Mutations in a minibinder against a Cyclobacteriaceae protein

A tryptophan near the start of the target chain marks one end of this site, which runs from a basic stretch, across a patch of alanines and leucines, to a cluster of acids. The target is a putative transcription factor from Cyclobacteriaceae, possibly one domain of it, and the binder is a helical miniprotein of 63 residues. All structures and binding effects here are computed predictions, not experimental observations.

Target sequence: MTDTKKSIKDISVQSTENWMEKVAWRKANKVWLRKSADIALRILDALEDLGWNKARLAEEMGVSPQQVSKYVKGEENFKLETICNLEKALGVDLITILQADEEVSIKSEEALVNEPKTNYSKK

Starting binder: SNFSPEVLRILQRLQRLADEAFRTGKVAAARKARKVVYSALVDVDDEPAIAILARFRDALEAA

This is the structural model for those sequences.
């Protein structure tokens, strides 16, 4: 009985330390976690629009329900392939590539190429 | 022990959205609550607040 009580305390201490490490990890990864959360929200909205639960999405994608739960938790570092598979299953776009005016982007690169020796590179 | 004013505003907003979703059954209120909790989990760095928000997220996903 005494050993059981010590084991419970050890578990509690580990849980607290794991919690602090998770907070630090989330803070360090905030930029991409925001994108992951936004994708998760779009998945959940699409499921509601379709009238699907997570199990139906899992069936449609050929993955486990546990995997779908990971997708929608807001902490998944999605592979591009996974995003495309989700879009196909849900019938919606989850991401897009920003359509800067190609002329503006190309002209900016051309301007940098035309100027780099004089303005930025010192060698 | 005490949450910052920003965290308090977030938690109060979540409480109002949850009450609205419960009383109306509207998908829109539930979606707003979900957006608030997912955004807050990215932005909030108070350990006790994150624990509450994570439990709220898990409850929303269990529904």
């Amino acid at each position: 009985m005494t050993d059981t009580k010590k084991s419970i305390k050890d578990i509690s201490v580990q849980s607290t330390e794991n919690w602090m490490e998770k907070v630090a990890w989330r803070k360090a990864n905030k930029v991409w976690l925001r994108k992951s959360a936004d994708i998760a929200l779009r998945i959940l909205d699409a499921l509601e629009d379709l009238g699907w639960n997570k199990a139906r999405l899992a069936e449609e994608m050929g993955v486990s329900p546990q995997q779908v739960s990971k997708y929608v938790k807001g902490e998944e570092n999605f592979k591009l392939e996974t995003i495309c598979n989700l879009e196909k299953a849900l019938g919606v776009d989850l991401i897009t590539i920003l359509q800067a005016d190609e002329e503006v982007s190309i002209k900016s690169e051309e301007a940098l190429v035309n100027e780099p020796k004089t303005n930025y590179s010192k060698k | 022990s005490n949450f910052s004013p920003e965290v308090l505003r977030i938690l109060q907003r979540l409480q109002r959205l949850a009450d609205e979703a419960f009383r109306t059954g509207k998908v829109a209120a539930a979606r707003k609550a979900r957006k608030v909790v997912y955004s807050a989990l990215v932005d909030v760095d108070d350990e006790p607040a994150i624990a509450i928000l994570a439990r709220f997220r898990d409850a929303l996903e269990a529904a």

The binder meets the target mainly through its second and third helices. Each mutant is made from, and compared with, the best design so far, called the parent.

We begin with D43W on binder helix 2, where the aspartate forms a salt bridge with target R34. The mutant is predicted to bind worse. It has no reliable modelled pose, but an indole cannot replace the charge pair, which is the likely cost.

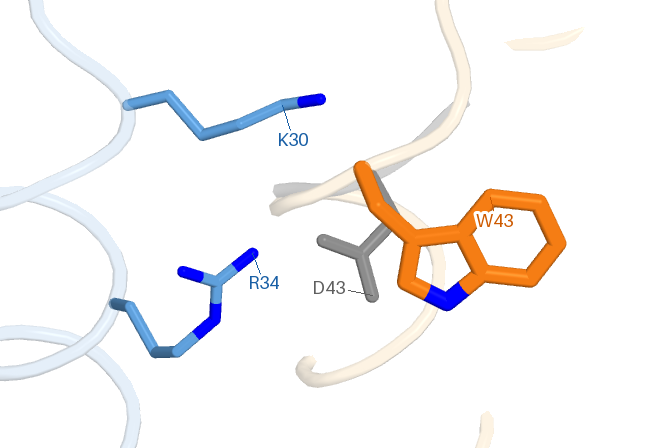
D43W overlaid on the parent's pose near target K30 and R34, with the old side chain gray, the new one orange and target residues blue. Only one of the repeated predictions is pictured each time, with dashes for its possible hydrogen bonds; only those that persist from model to model count as bonds in the text.

The binder has its own R34, also on helix 2, which lies against target L41 and L44 and pairs with E48. R34A is predicted to be deleterious. The complex is poorly defined, and a methyl group presumably reaches neither the leucines nor the acid.

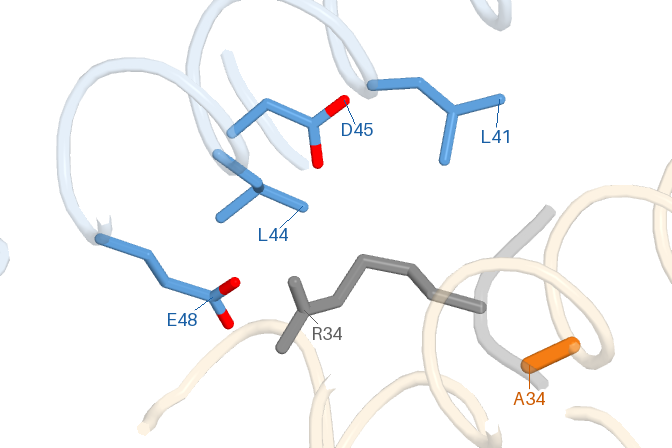
R34A on the parent's pose, with target L41, L44, D45 and E48.

Y38Q changes a helix 2 tyrosine that nestles among target A37, A40, L41, K73 and G74 and hydrogen bonds to the backbone of V72. Predicted binding is weaker, with no dependable pose. Glutamine can still make hydrogen bonds, but probably cannot cover this largely apolar surface as a ring does.

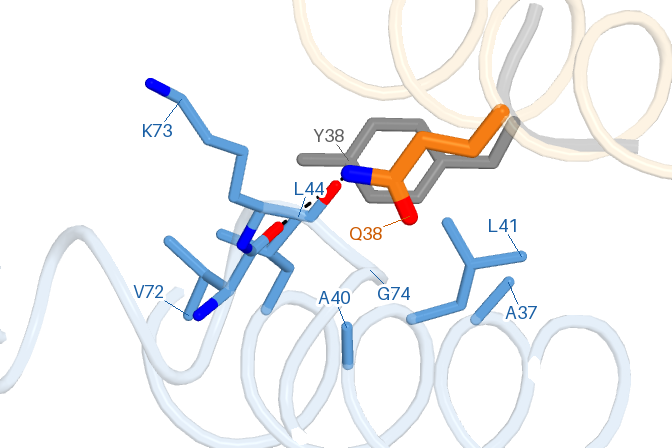
Y38Q among target A37, A40, L41, V72 and K73.

R34V puts a small, branched hydrophobe in place of the binder arginine spanning target L41, L44 and E48. This mutant is predicted to bind worse, and its placement is uncertain. Valine's short reach, lack of charge and low helix propensity could all contribute.

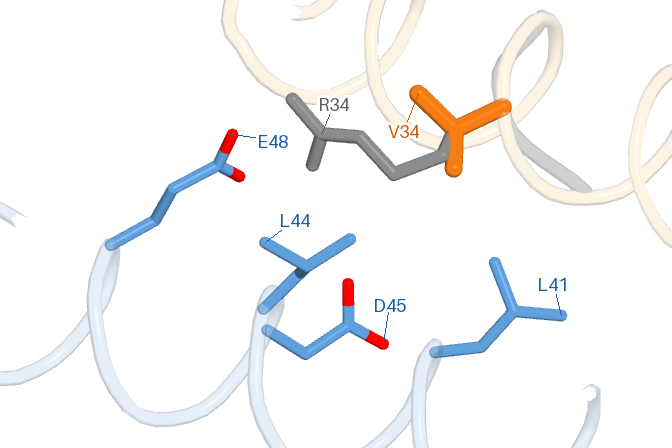
R34V on the parent's pose, beside target L41, L44 and E48.

On binder helix 3, E61K reverses the charge of a glutamate paired with target K54. The mutation is predicted to be deleterious. No clear pose emerges, though two neighboring lysines would be expected to repel.

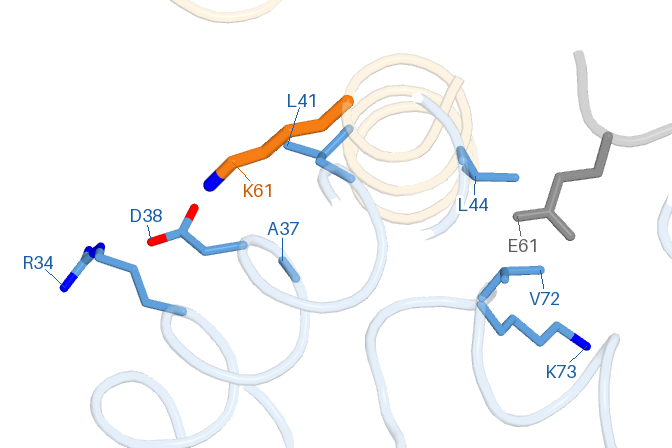
E61K on the parent's pose, with target L41, L44, V72 and K73.

R34W offers target L41, L44 and E48 a large aromatic ring instead of the binder's arginine. Predicted binding is weaker, and the geometry is unresolved. The extra apolar surface apparently does not make up for a flexible, charged side chain.

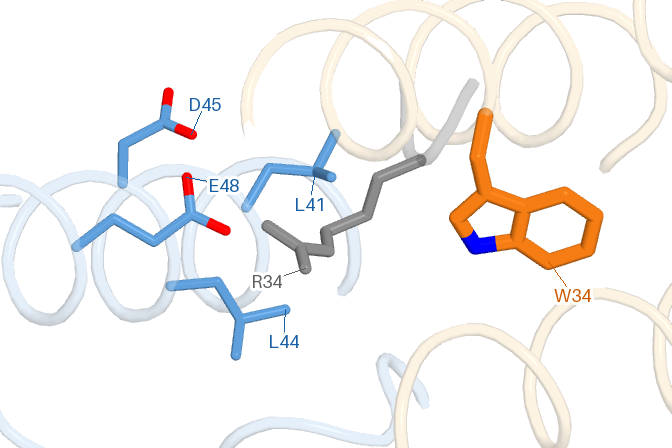
R34W on the parent's pose, near target L41, L44 and E48.

Binder R31, on helix 2, makes salt bridges with target D45, E48 and D49, rests against the first two, and hydrogen bonds to the backbone of D45. The R31Y mutant is predicted to bind worse. It cannot be placed with confidence, plausibly because a neutral ring leaves the acidic cluster without its main counterion.

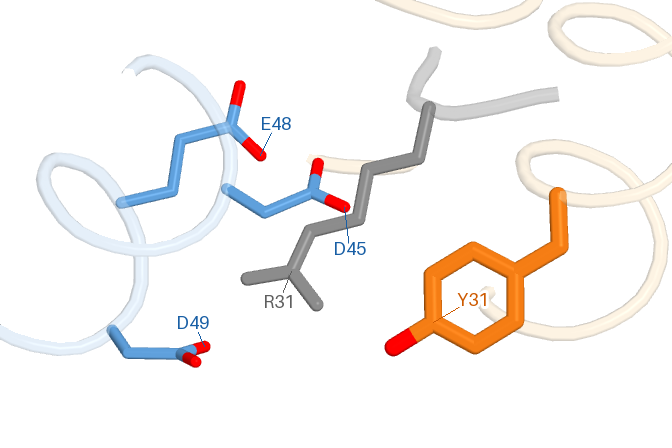
R31Y on the parent's pose, facing target D45, E48 and D49.

V42Q lengthens a helix 2 residue that leans on target K30 and R34, and makes it polar. The change is predicted to be deleterious, and the pose is uncertain. Lysine and arginine have hydrocarbon stems, which may suit a compact valine better than an amide.

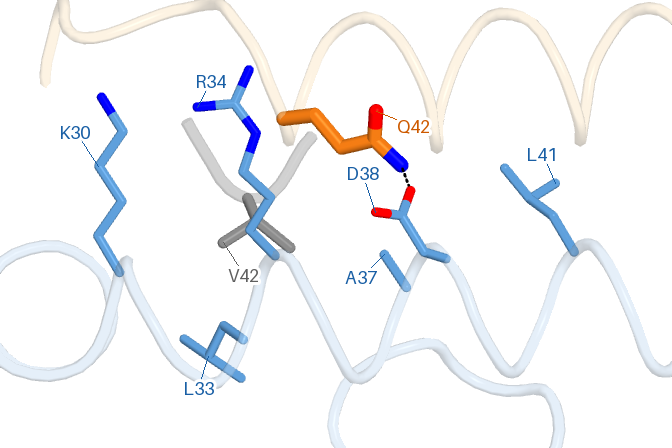
V42Q with target K30, L33, R34 and A37.

R31H substitutes an imidazole for the binder arginine that engages target D45, E48 and D49. Predicted binding is weaker, without a well-defined complex. Histidine is shorter and mostly uncharged at neutral pH, so like tyrosine it probably fails to satisfy the acids.

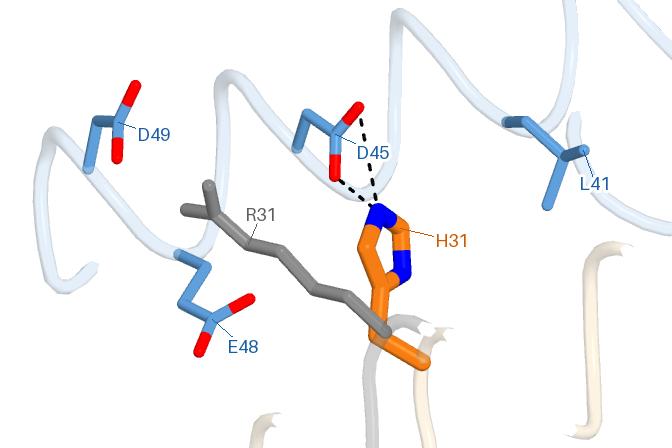
R31H beside target D45, E48 and D49.

With R34L, a helix-friendly hydrophobe replaces the binder arginine lying across target L41 and L44 toward E48. The mutant is predicted to bind worse and has no trustworthy pose. Leucine ought to suit the target's leucines, so the missing charge is the likelier problem.

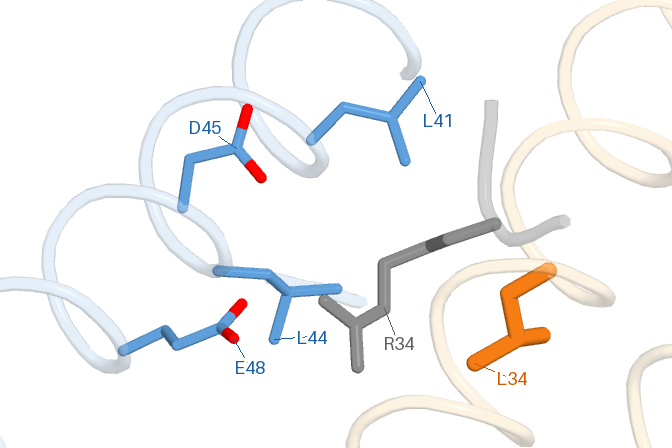
R34L next to target L41, L44 and E48.

R34E keeps a polar side chain at this binder position but inverts the charge that paired with target E48. It is predicted to be deleterious. The arrangement is again unclear, but a carboxylate would probably be repelled by target D45 and E48. Every replacement tried here gives up both the positive charge and arginine's long stem.

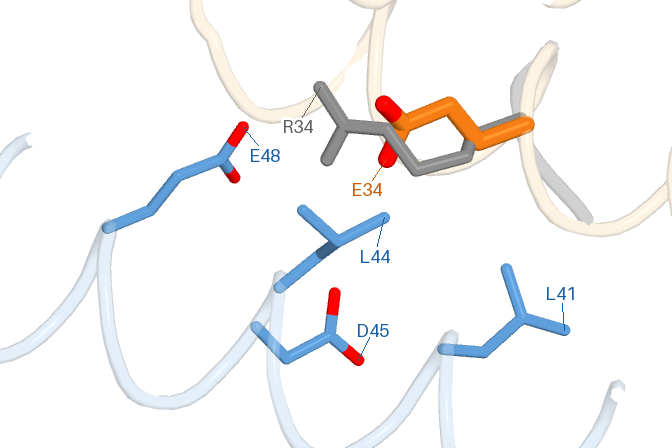
R34E on the parent's pose, with target L41, L44, D45 and E48.

Binder L41, on helix 2, hydrogen bonds through its backbone to target R26. With L41P, predicted binding is weaker. No convincing pose results, and proline, which lacks an amide hydrogen, likely distorts the helix that presents binder Y38, V42 and D43.

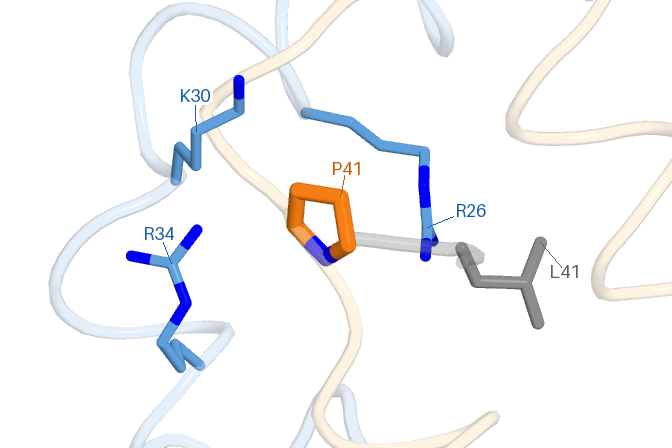
L41P on the parent's pose, near target R26, K30 and R34.

The parent is still the starting design when E61I exchanges the helix 3 glutamate, the partner of target K54, for a hydrophobe. This mutant is predicted to bind far better and becomes the parent. I61 settles against target L44, and its backbone hydrogen bonds to K54. Elsewhere, binder R34 gains a salt bridge with target D45, binder D45 touches target V23, and binder E47 pairs with target K22, while binder R31 stops packing against target E48. Covering the leucine seems worth more than an exposed salt bridge. Given the lysine result, simply removing the acid is unlikely to be the explanation.

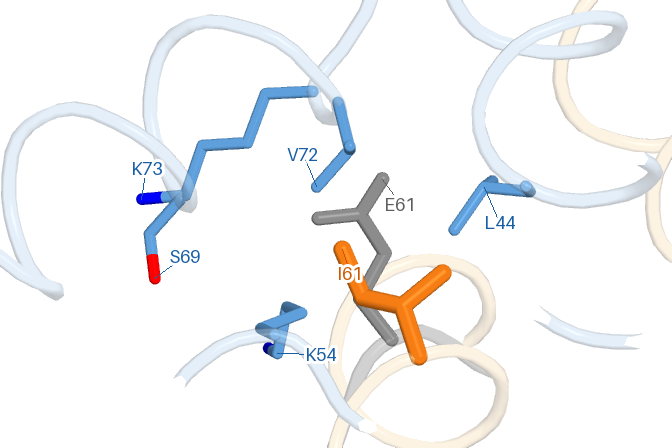
E61I with target L44, K54, V72 and K73.

D43W is now made with I61 present, again removing the salt bridge to target R34. Predicted binding is weaker than the parent's. The tryptophan only grazes target K30 and the binder shifts, separating its D45 from target V23 and its E47 from target K22. The aspartate may help hold this end of the interface in register.

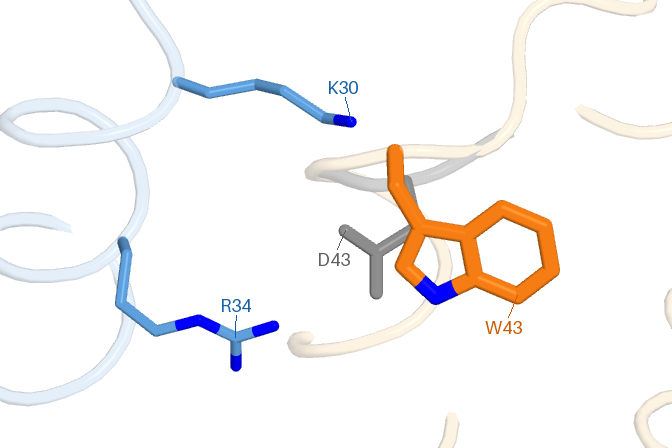
D43W in the I61 background, beside target K30 and R34.

Binder I50, on helix 3, rests against target R26, and I50D puts an acid there. The mutation is predicted to be strongly deleterious. One might have expected a salt bridge, but there is no credible pose to inspect. Aspartate may be too short to keep the packing, is a poor helix former, and adds negative charge near binder D45 and E47.

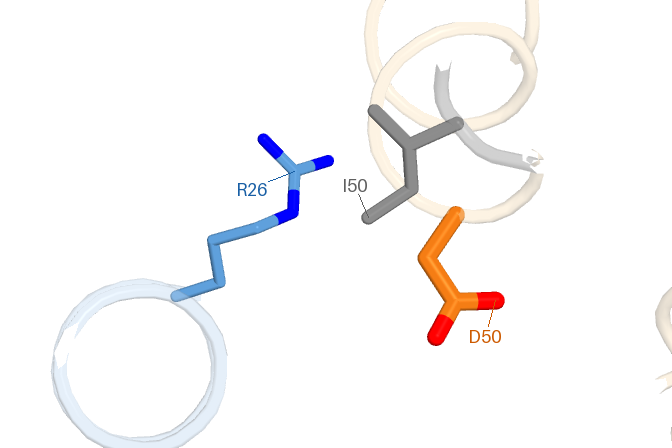
I50D on the parent's pose, next to target R26.

I50R replaces the same isoleucine against target R26 with a long, positive side chain. Predicted binding is much stronger, and R50 joins I61 in the parent. The new arginine packs against target R26 despite their like charges, and binder D45 and E47 both gain salt bridges to R26, with E47 giving up target K22. Binder Y38 also picks up target L44 and loses G74. Arginines can stack when nearby carboxylates offset their charge, which may be happening here and is something aspartate could not do.

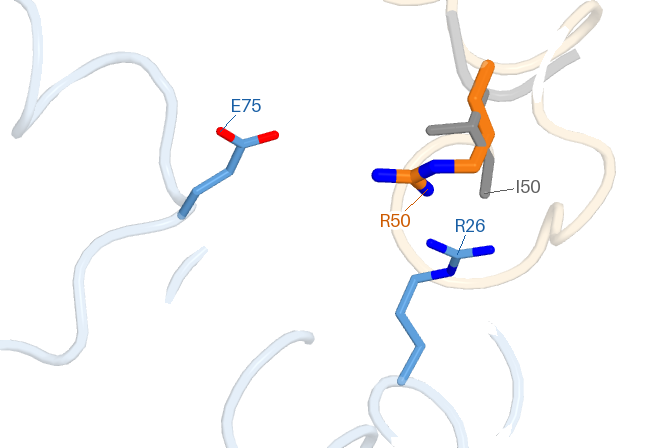
I50R with target R26 and E75.

At the binder's C terminus, A63N alters a loop residue that only brushes target N53. The mutation is predicted to be beneficial and is carried forward. N63 now packs against target N53 and makes a main-chain hydrogen bond with the backbone of K54. Alanine has the same backbone groups, so the larger side chain probably helps by positioning the tail.

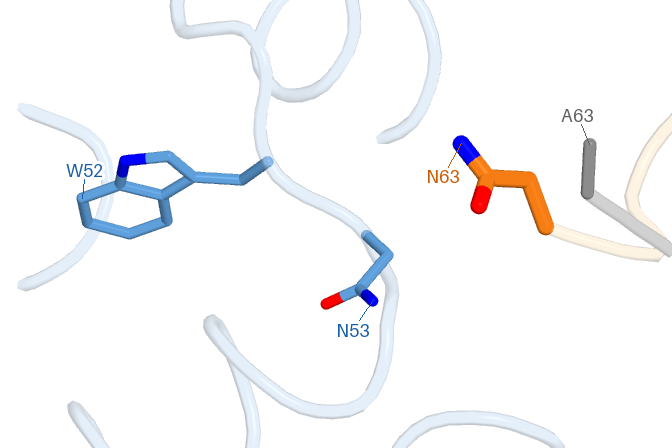
A63N beside target W52 and N53.

D43E adds a methylene to the binder acid that pairs with target R34. The mutant is predicted to bind worse, so the aspartate stays. E43 bridges both target K30 and R34, but binder V42 loses its contact with K30. The longer acid may draw the lysine away from the valine, although the contacts alone do not settle why this is a net loss.

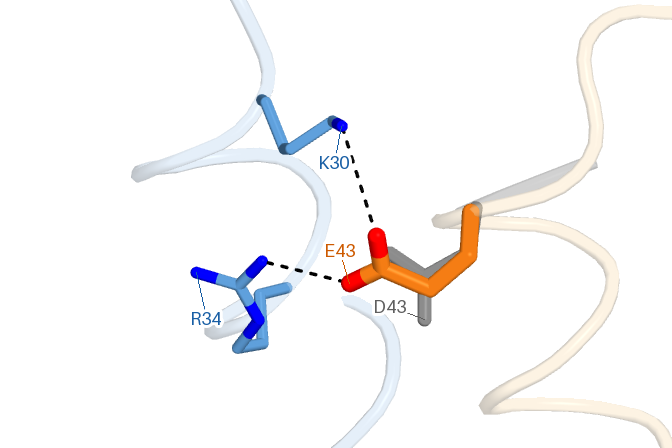
D43E with target K30 and R34.

The best design of the series carries E61I, I50R and A63N. It has a confidently modelled interface and is predicted to bind far better than the start.

Final binder: SNFSPEVLRILQRLQRLADEAFRTGKVAAARKARKVVYSALVDVDDEPARAILARFRDALIAN

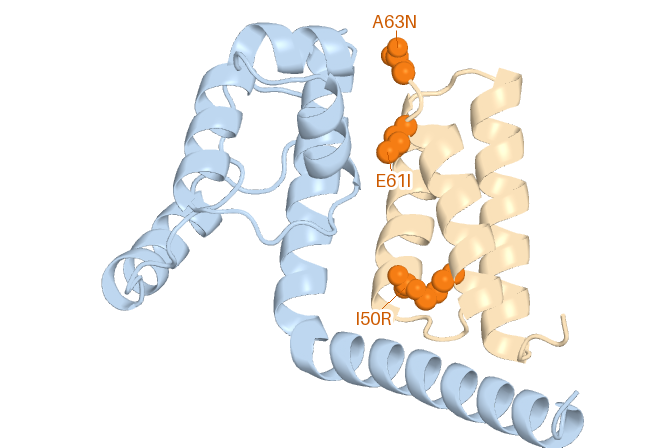
The final complex, with the target pale blue, the binder pale orange and the side chains that differ from the start as orange spheres.

Against this target, the predictions favor a helix 2 with arginines at 31 and 34 facing the target's acidic cluster, and a tyrosine at 38 on the apolar patch around target A37, A40, L41 and L44. Further along, they favor a compact hydrophobe at 42 against the stems of target K30 and R34, and the short acid aspartate at 43. On helix 3, the preferred residues are isoleucine at 61, covering target L44, and arginine at 50, lying against target R26 with binder D45 and E47 close enough to balance the charge. An asparagine at 63 suits the contact with target N53 and K54. Binder E47 also touches target W19, and binder R57 pairs with target E75, though neither position is tested here.

The predictions argue against removing the positive charge at binder positions 31 or 34, putting glutamine at 38 or 42, placing proline at 41, enlarging 43, or using aspartate at 50 or lysine at 61. Charge pairing alone is an unreliable guide, since at 43, 50 and 61 the favored side chain is the one that preserves or adds packing, even when another offers more obvious salt bridges.